# Minibinder edits against a DUF3291 domain-containing protein

The target was a DUF3291 domain-containing protein from Actinomycetes.

Target sequence: MHLAQVNVSRLLAPLPSPGSAGFVTASGPVEAEGAAAPGFVWRTHVTVPAGRRTHPFSWDLGDSAGLVVNLSVWESLEALDRFVHDGLHREALRRRREWFARHPEPTSALWWVPVGRRPRMPDAAERLRHLREHGPTAYAFTARHPWPAPGDGEGPAGAAAPAARGAV

Starting binder: LSEEERANAIPIYFLFDGVFYDVVVFRDRGGVIRGRIKRLNDPNSREVDVALSSLAGTPAAREFRRQLEDLYLDMMEMMQ

All structures and binding outcomes here were predicted by computation, and none was measured.

## Tyr13Val, Leu15Ala and Phe20Tyr

The starting binder served as the template, the best design so far. On its first strand, Tyr13 contacted target Leu15, Thr47 and Pro49, and binder Leu15 contacted target Ser27, Glu31 and His45. Phe20, on the second strand, met target Phe23, Val24, Ser27 and His45.

Per the model, this mutant probably lowered affinity, and it was dropped. Val13 and Ala15 kept their backbone pairing with target Thr47 and His45 but lost their other contacts, while Tyr20 hydrogen-bonded to target His45. The smaller side chains may have left too much surface uncovered, though no edit was isolated.

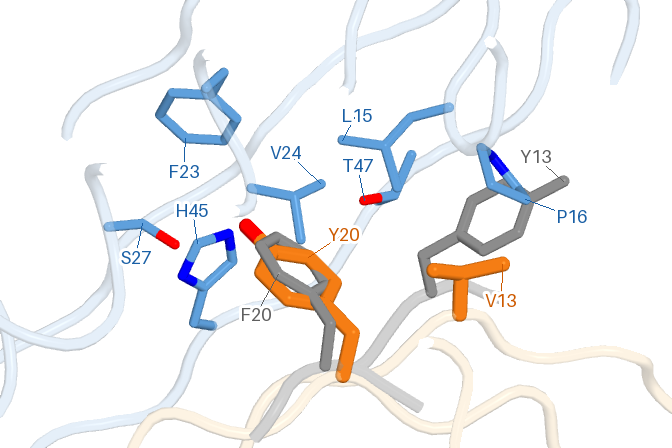
Phe20Tyr and Tyr13Val near target Leu15, Val24, His45 and Thr47, with old side chains gray, new ones orange and target residues blue. Dashes in these pictures mark polar contacts in a single prediction; only those that persist from model to model count as bonds in the text.

## Asp74Leu

Asp74, on the binder's second helix, formed a salt bridge with target Arg120 and touched Pro122. Predicted affinity stayed about the same, and the template was retained. Leu74 lay against target Pro56 and Pro122, so nonpolar contact may have offset the lost charge pair.

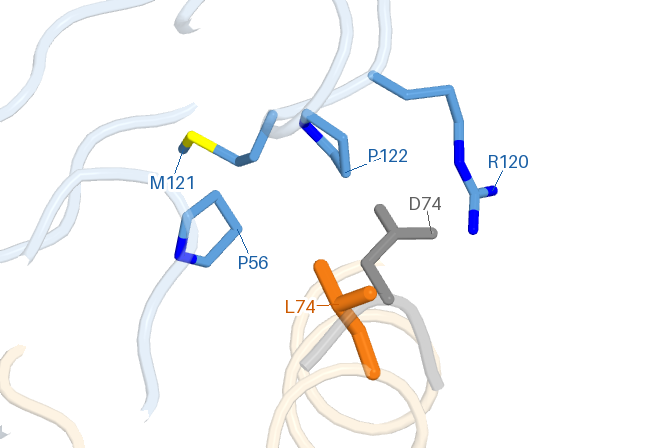
Asp74Leu with target Pro56, Arg120, Met121 and Pro122.

## Ala9Gly

The backbone of binder loop residue Ala9 hydrogen-bonded to target Arg52. The mutant was modelled as roughly equivalent to the template and was not adopted. Gly9 made no lasting target contact, suggesting that the bond contributed little.

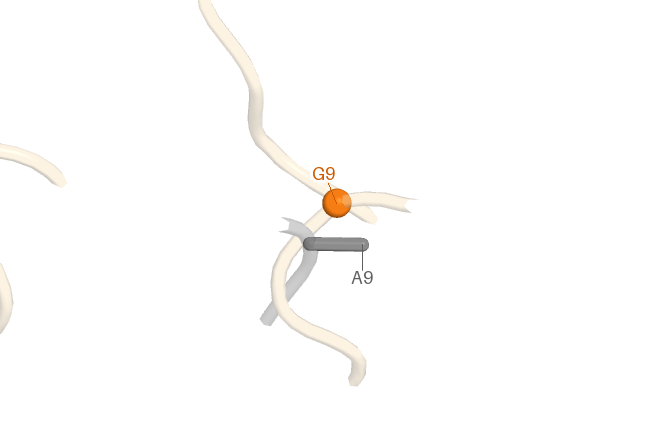
Ala9Gly, with no target residue close enough to be drawn.

## Asp17Asn

Asp17, in the loop after the binder's first strand, made a backbone hydrogen bond to target Glu31. With Asp17Asn, the binder was expected to bind much as before, so the template stood. Asn17 kept the bond, and removing the negative charge brought no evident benefit.

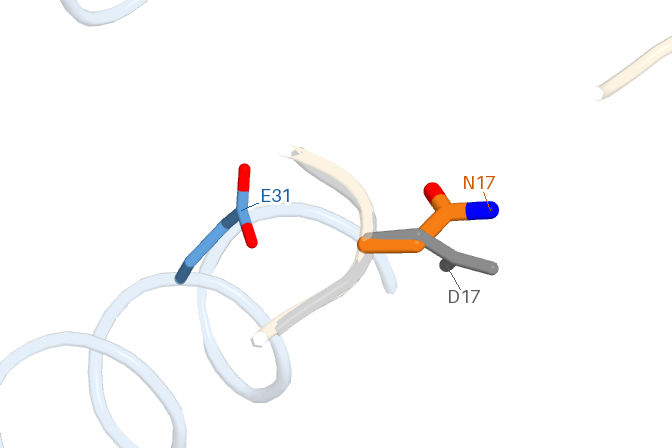
Asp17Asn beside target Glu31.

## Phe14Met

Phe14, on the binder's first strand, only grazed target Thr44, His45 and Val46. Per the model, Phe14Met probably left affinity unchanged, and it was set aside. Met14 rested against target Val46, a flexible nonpolar chain apparently serving as well as the ring.

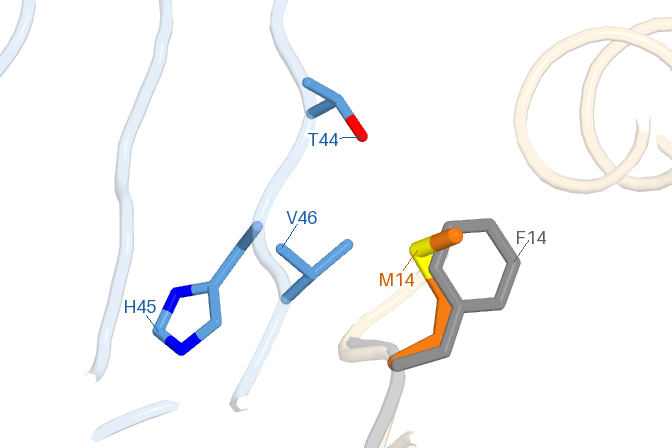
Phe14Met with target Thr44, His45 and Val46.

## Ile12Gly

Ile12, on the same binder strand, lightly brushed target Val46, Thr47 and Pro49. Predicted affinity went down, and the edit was discarded. Gly12 still skimmed target Thr47 and Pro49, but binder Leu15 lost its backbone bond to target His45. Glycine is a poor strand former and may have loosened the pairing.

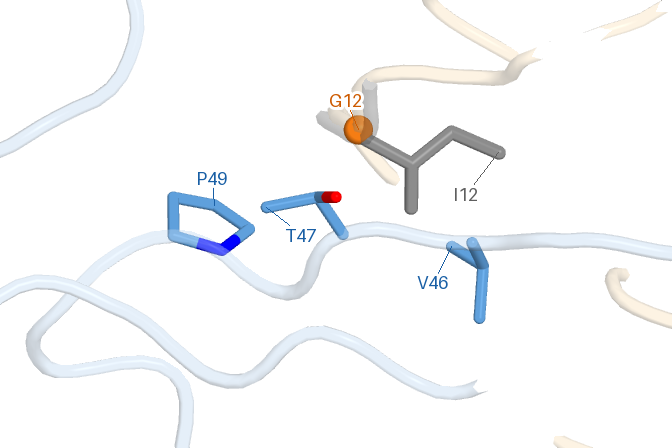
Ile12Gly with target Val46, Thr47 and Pro49.

## Ile12Lys, Asn41Ser and Leu71Ile

Binder Ile12 sat lightly against the target strand, loop residue Asn41 grazed target Val24, and Leu71 on the second helix contacted target Met121.

The mutant was modelled as a severely compromised binder and was dropped. Lys12 hydrogen-bonded to target His55, Ser41 had no persistent contact, and Ile71 met target Val46 instead of Met121. Binder Asp70 also lost its salt bridge to target Arg120. A charge near nonpolar target residues, or a beta-branched residue in the helix, could have been responsible.

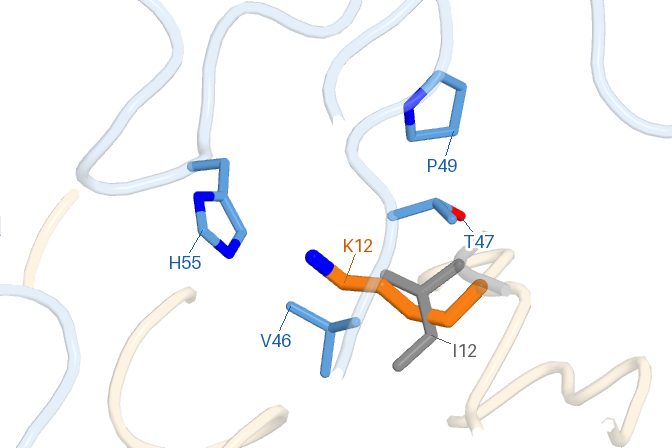
Ile12Lys with target Val46, Thr47, Pro49 and His55.

## Leu71Trp

Binder Leu71 touched only Met121 on the target. With Leu71Trp, the binder was expected to bind more avidly, and this mutant became the template. Trp71 reached target Val46, Val48 and Pro56 as well as Met121. Its broad ring likely filled a hydrophobic space that leucine had left partly empty.

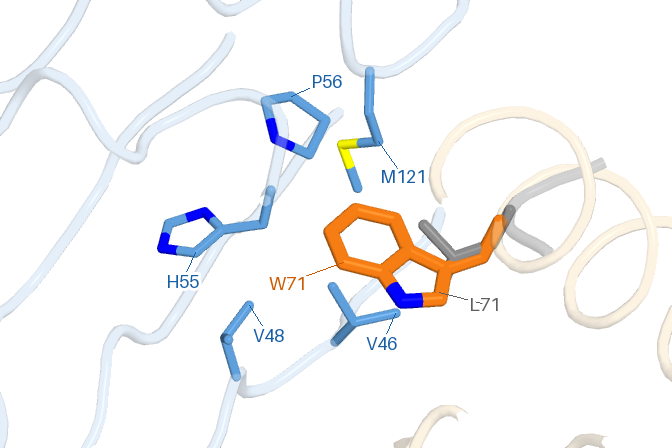
Leu71Trp with target Val46, Val48, Pro56 and Met121.

## Tyr13Arg, Phe16Leu and Trp71Glu

Binder Tyr13 covered target Leu15, Thr47 and Pro49, Phe16 at the strand's end grazed target Glu31, and Trp71 occupied the hydrophobic patch around target Val46.

Per the model, these edits probably lowered affinity sharply, and they were rejected. The mutant could not be placed reliably on the target, so its contacts were unknown. Putting charges at two largely nonpolar sites was a plausible cause.

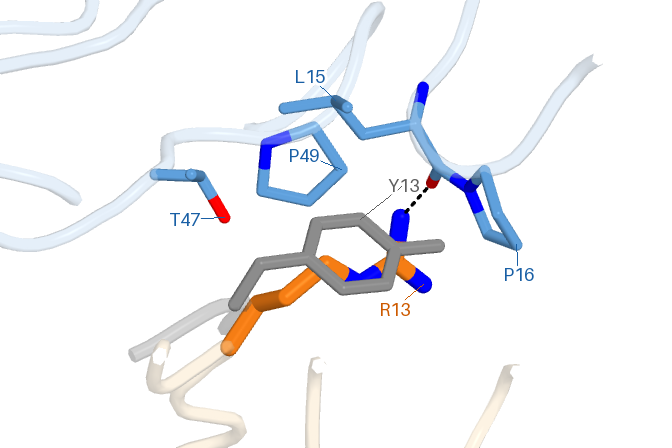
Tyr13Arg with target Leu15, Pro16, Thr47 and Pro49.

## Pro11Trp, Asp70Gln and Met75Leu

In the template, first-strand Pro11 touched target Pro49. On the second helix, Asp70 formed a salt bridge with target Arg120, and Met75 contacted target Arg52 and His55.

Predicted affinity went up, and all three edits joined Trp71 in the new template. Trp11 still met target Pro49, Gln70 only brushed Arg120, and Leu75 settled against Pro56 and Phe57. Binder Trp71 gave up target Val48 and Pro56 but gained a hydrogen bond to Thr44. Better nonpolar packing may have outweighed the lost salt bridge, though no single edit could be credited.

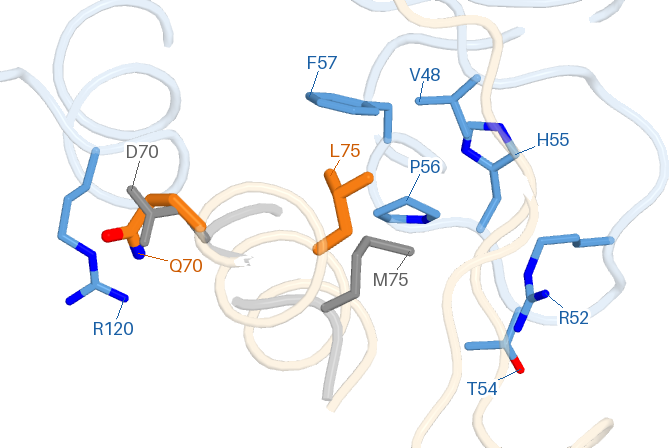
Met75Leu and Asp70Gln with target Arg52, His55, Pro56, Phe57 and Arg120.

## Tyr13Trp, Gln70His and Glu77Lys

Binder Tyr13 now also touched target Pro16, and its hydroxyl bonded to the backbone of target Leu15. Gln70 skimmed target Arg120, while Glu77, on the same helix, formed a salt bridge with Arg120 and touched Pro122.

The mutant was modelled as a much weaker binder and was discarded. Trp13 added target Pro14 but lost the hydroxyl's bond, His70 leaned on Arg120, and Lys77 lost contact. Binder Trp71 also separated from target Thr44 and Val69. Reversing the charge beside the arginine may have contributed.

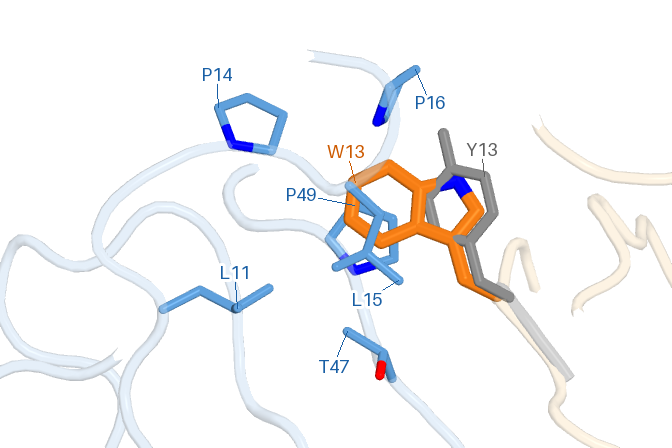
Tyr13Trp with target Pro14, Leu15, Pro16, Thr47 and Pro49.

## Ala9Arg, Trp71Leu and Met79His

Binder Ala9 bonded to target Arg52, and Trp71 contacted target Thr44, Val46, Val69, Leu71 and Met121. Met79, near the binder's C-terminus, met target Arg52, Thr54 and Pro56.

With these edits, the binder was expected to bind less avidly, and the template stood. The Arg9 backbone bonded to target Arg53, binder Leu71 kept only target Val46 and Met121, and His79 disengaged. The decline fitted the earlier advantage of tryptophan over leucine, although the other edits may have shared in it.

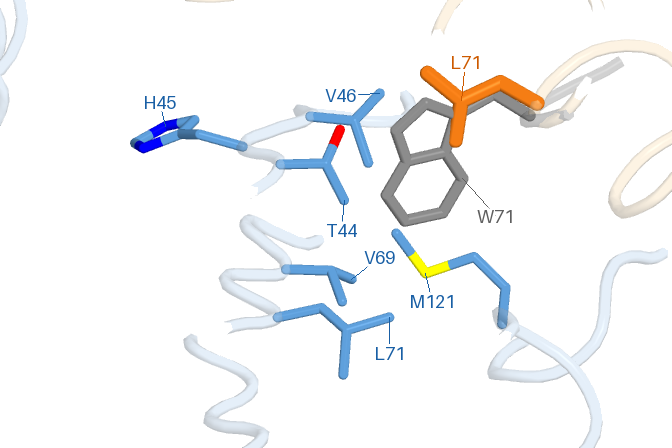
Trp71Leu with target Thr44, Val46, Val69, Leu71 and Met121.

## Asp17Glu

Binder Asp17 still made its backbone bond to target Glu31. Per the model, Asp17Glu probably did not alter affinity, and it was not kept. Glu17 had no consistent target contact, so this bond also appeared dispensable.

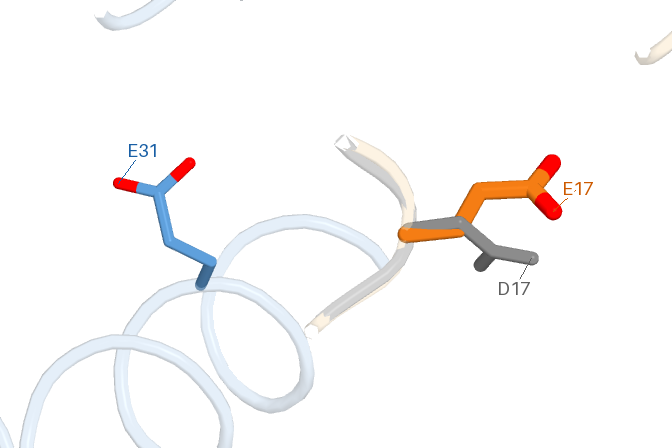
Asp17Glu beside target Glu31.

## Ala7Glu, Trp11Phe and Gln67Tyr

Ala7, on the binder's first helix, had no regular target contact, and Trp11 touched target Pro49. Gln67, on the second helix, hydrogen-bonded to target Thr44 and the Arg43 backbone.

Predicted affinity fell, and the mutant was dropped. Glu7 grazed target Thr54, and Phe11 met Arg52 instead of Pro49. Tyr67 bonded to target Trp42 and the Arg43 backbone but no longer to Thr44. That loss may have mattered, as may weaker packing by binder Tyr13, Phe20 and Leu40.

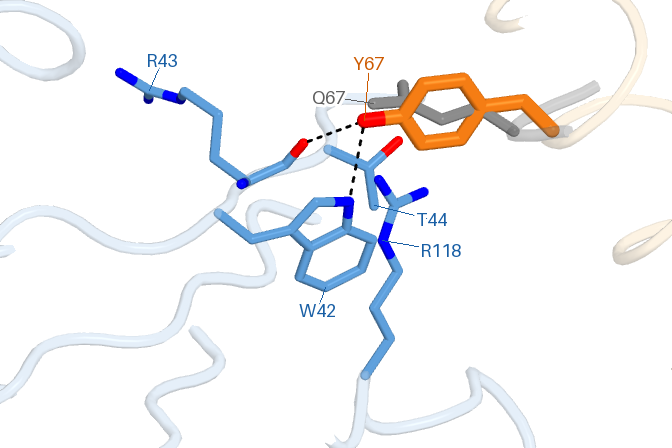
Gln67Tyr with target Trp42, Arg43, Thr44 and Arg118.

## Gln67Ile

This edit replaced only binder Gln67, with its bonds to target Arg43 and Thr44. The mutant was modelled as a greatly compromised binder and was rejected. Ile67 touched target Thr44 but made neither bond, and binder Trp71 lost target Thr44 and Val69. The glutamine amide probably both satisfied the target's polar groups and helped seat the tryptophan.

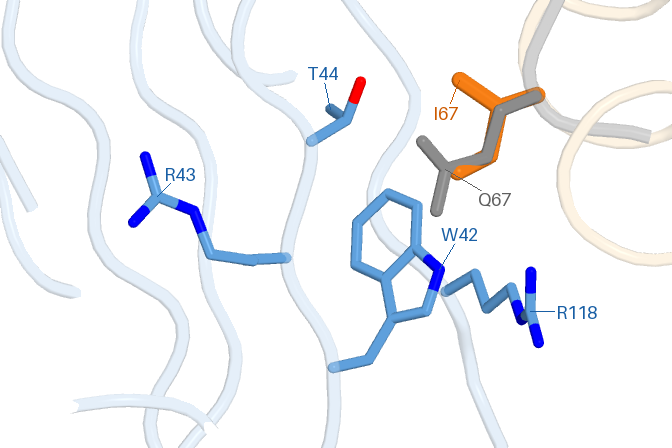
Gln67Ile with target Trp42, Arg43, Thr44 and Arg118.

## Phe14Tyr, Leu15Tyr and Leu40Val

Binder Phe14 brushed the target strand, binder Leu15 fitted among target Ser27, Glu31 and His45, and loop residue Leu40 touched target Pro16 and Val24.

With these edits, the binder was expected to bind far less avidly, so none was kept. No dependable binding arrangement emerged. Tyr15 may have been too bulky for its site, but the cause could not be assigned.

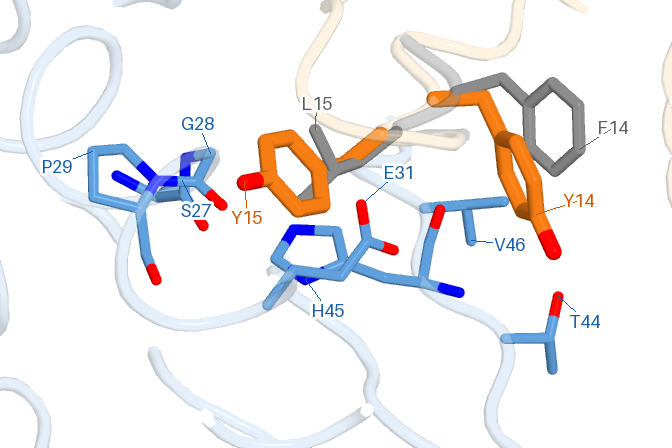
Leu15Tyr and Phe14Tyr, laid onto the template's pose, with target Ser27, Glu31, Thr44, His45 and Val46.

## Phe16Ile, Glu63Lys and Met78Phe

Binder Phe16 grazed target Glu31. On the second helix, Glu63 hydrogen-bonded to target Trp42 and formed a salt bridge with Arg118, while Met78 contacted target Pro56, Phe57, Met121 and Pro122.

Per the model, this mutant probably lowered affinity greatly, and it was discarded. Ile16 and Lys63 held no target contacts, and Phe78 gained target His55 but lost Phe57 and Met121. Repulsion from target Arg118 and a poorer fit of the rigid ring were both possible reasons.

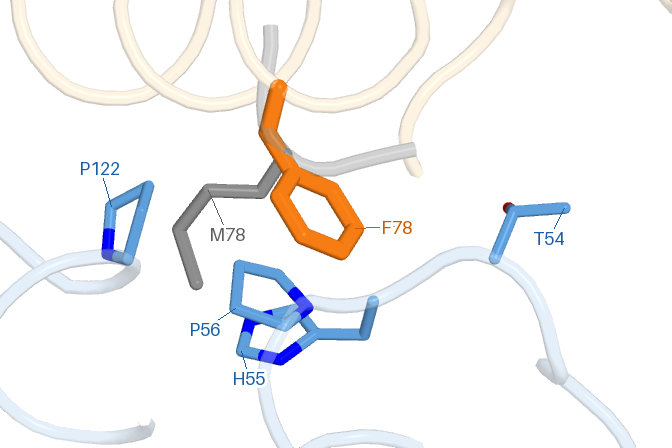
Met78Phe, with the old binder laid onto the new pose, near target Thr54, His55, Pro56 and Pro122.

## Ile12Leu

Binder Ile12 now rested against target Val46. Predicted affinity stayed about the same, and the template was retained. Leu12 kept that contact, suggesting that either aliphatic side chain suited the site.

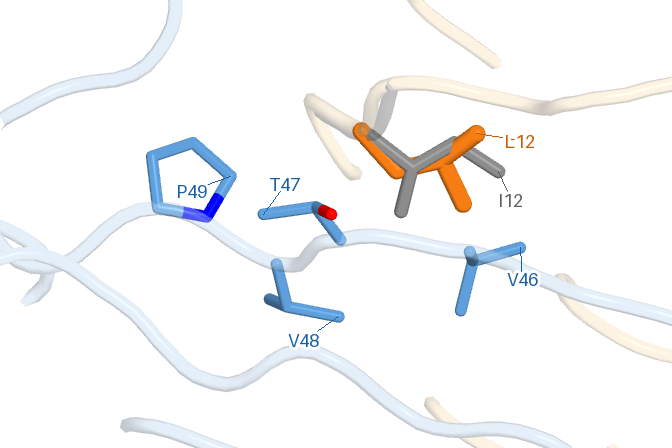
Ile12Leu with target Val46, Thr47, Val48 and Pro49.

## The best design and what the target favored

The best design carried Pro11Trp, Asp70Gln, Leu71Trp and Met75Leu. Its interface was confidently modelled, and its predicted binding was far better than that of the starting binder.

Final binder: LSEEERANAIWIYFLFDGVFYDVVVFRDRGGVIRGRIKRLNDPNSREVDVALSSLAGTPAAREFRRQLEQWYLDLMEMMQ

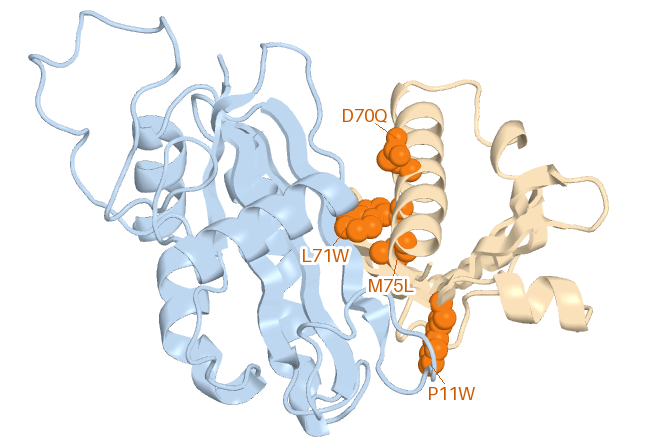
The final complex, with the target pale blue, the binder pale orange and side chains that differ from the start as orange spheres.

The predictions favored a binder strand paired with target His45 and Thr47, alongside a helix combining nonpolar bulk with specific hydrogen bonds. Single edits gave the clearest evidence: tryptophan at binder position 71 for the patch around target Val46 and Met121, glutamine at 67 for target Arg43 and Thr44, and isoleucine or leucine rather than glycine at 12.

Combined edits more tentatively favored keeping binder Tyr13, Leu15 and Phe20, Leu75 and Met78 against target Pro56 and Phe57, and Glu63 and Glu77 opposite target Arg118 and Arg120. Trp11 and Gln70 were supported only together with Leu75. Binder positions 9, 14, 17 and 74 tolerated the single edits tried.

The predictions argued against removing the hydrogen bonds at binder position 67 and, less certainly, against charges at nonpolar sites, large size changes at 13 and 15, and lysines facing the target's arginines.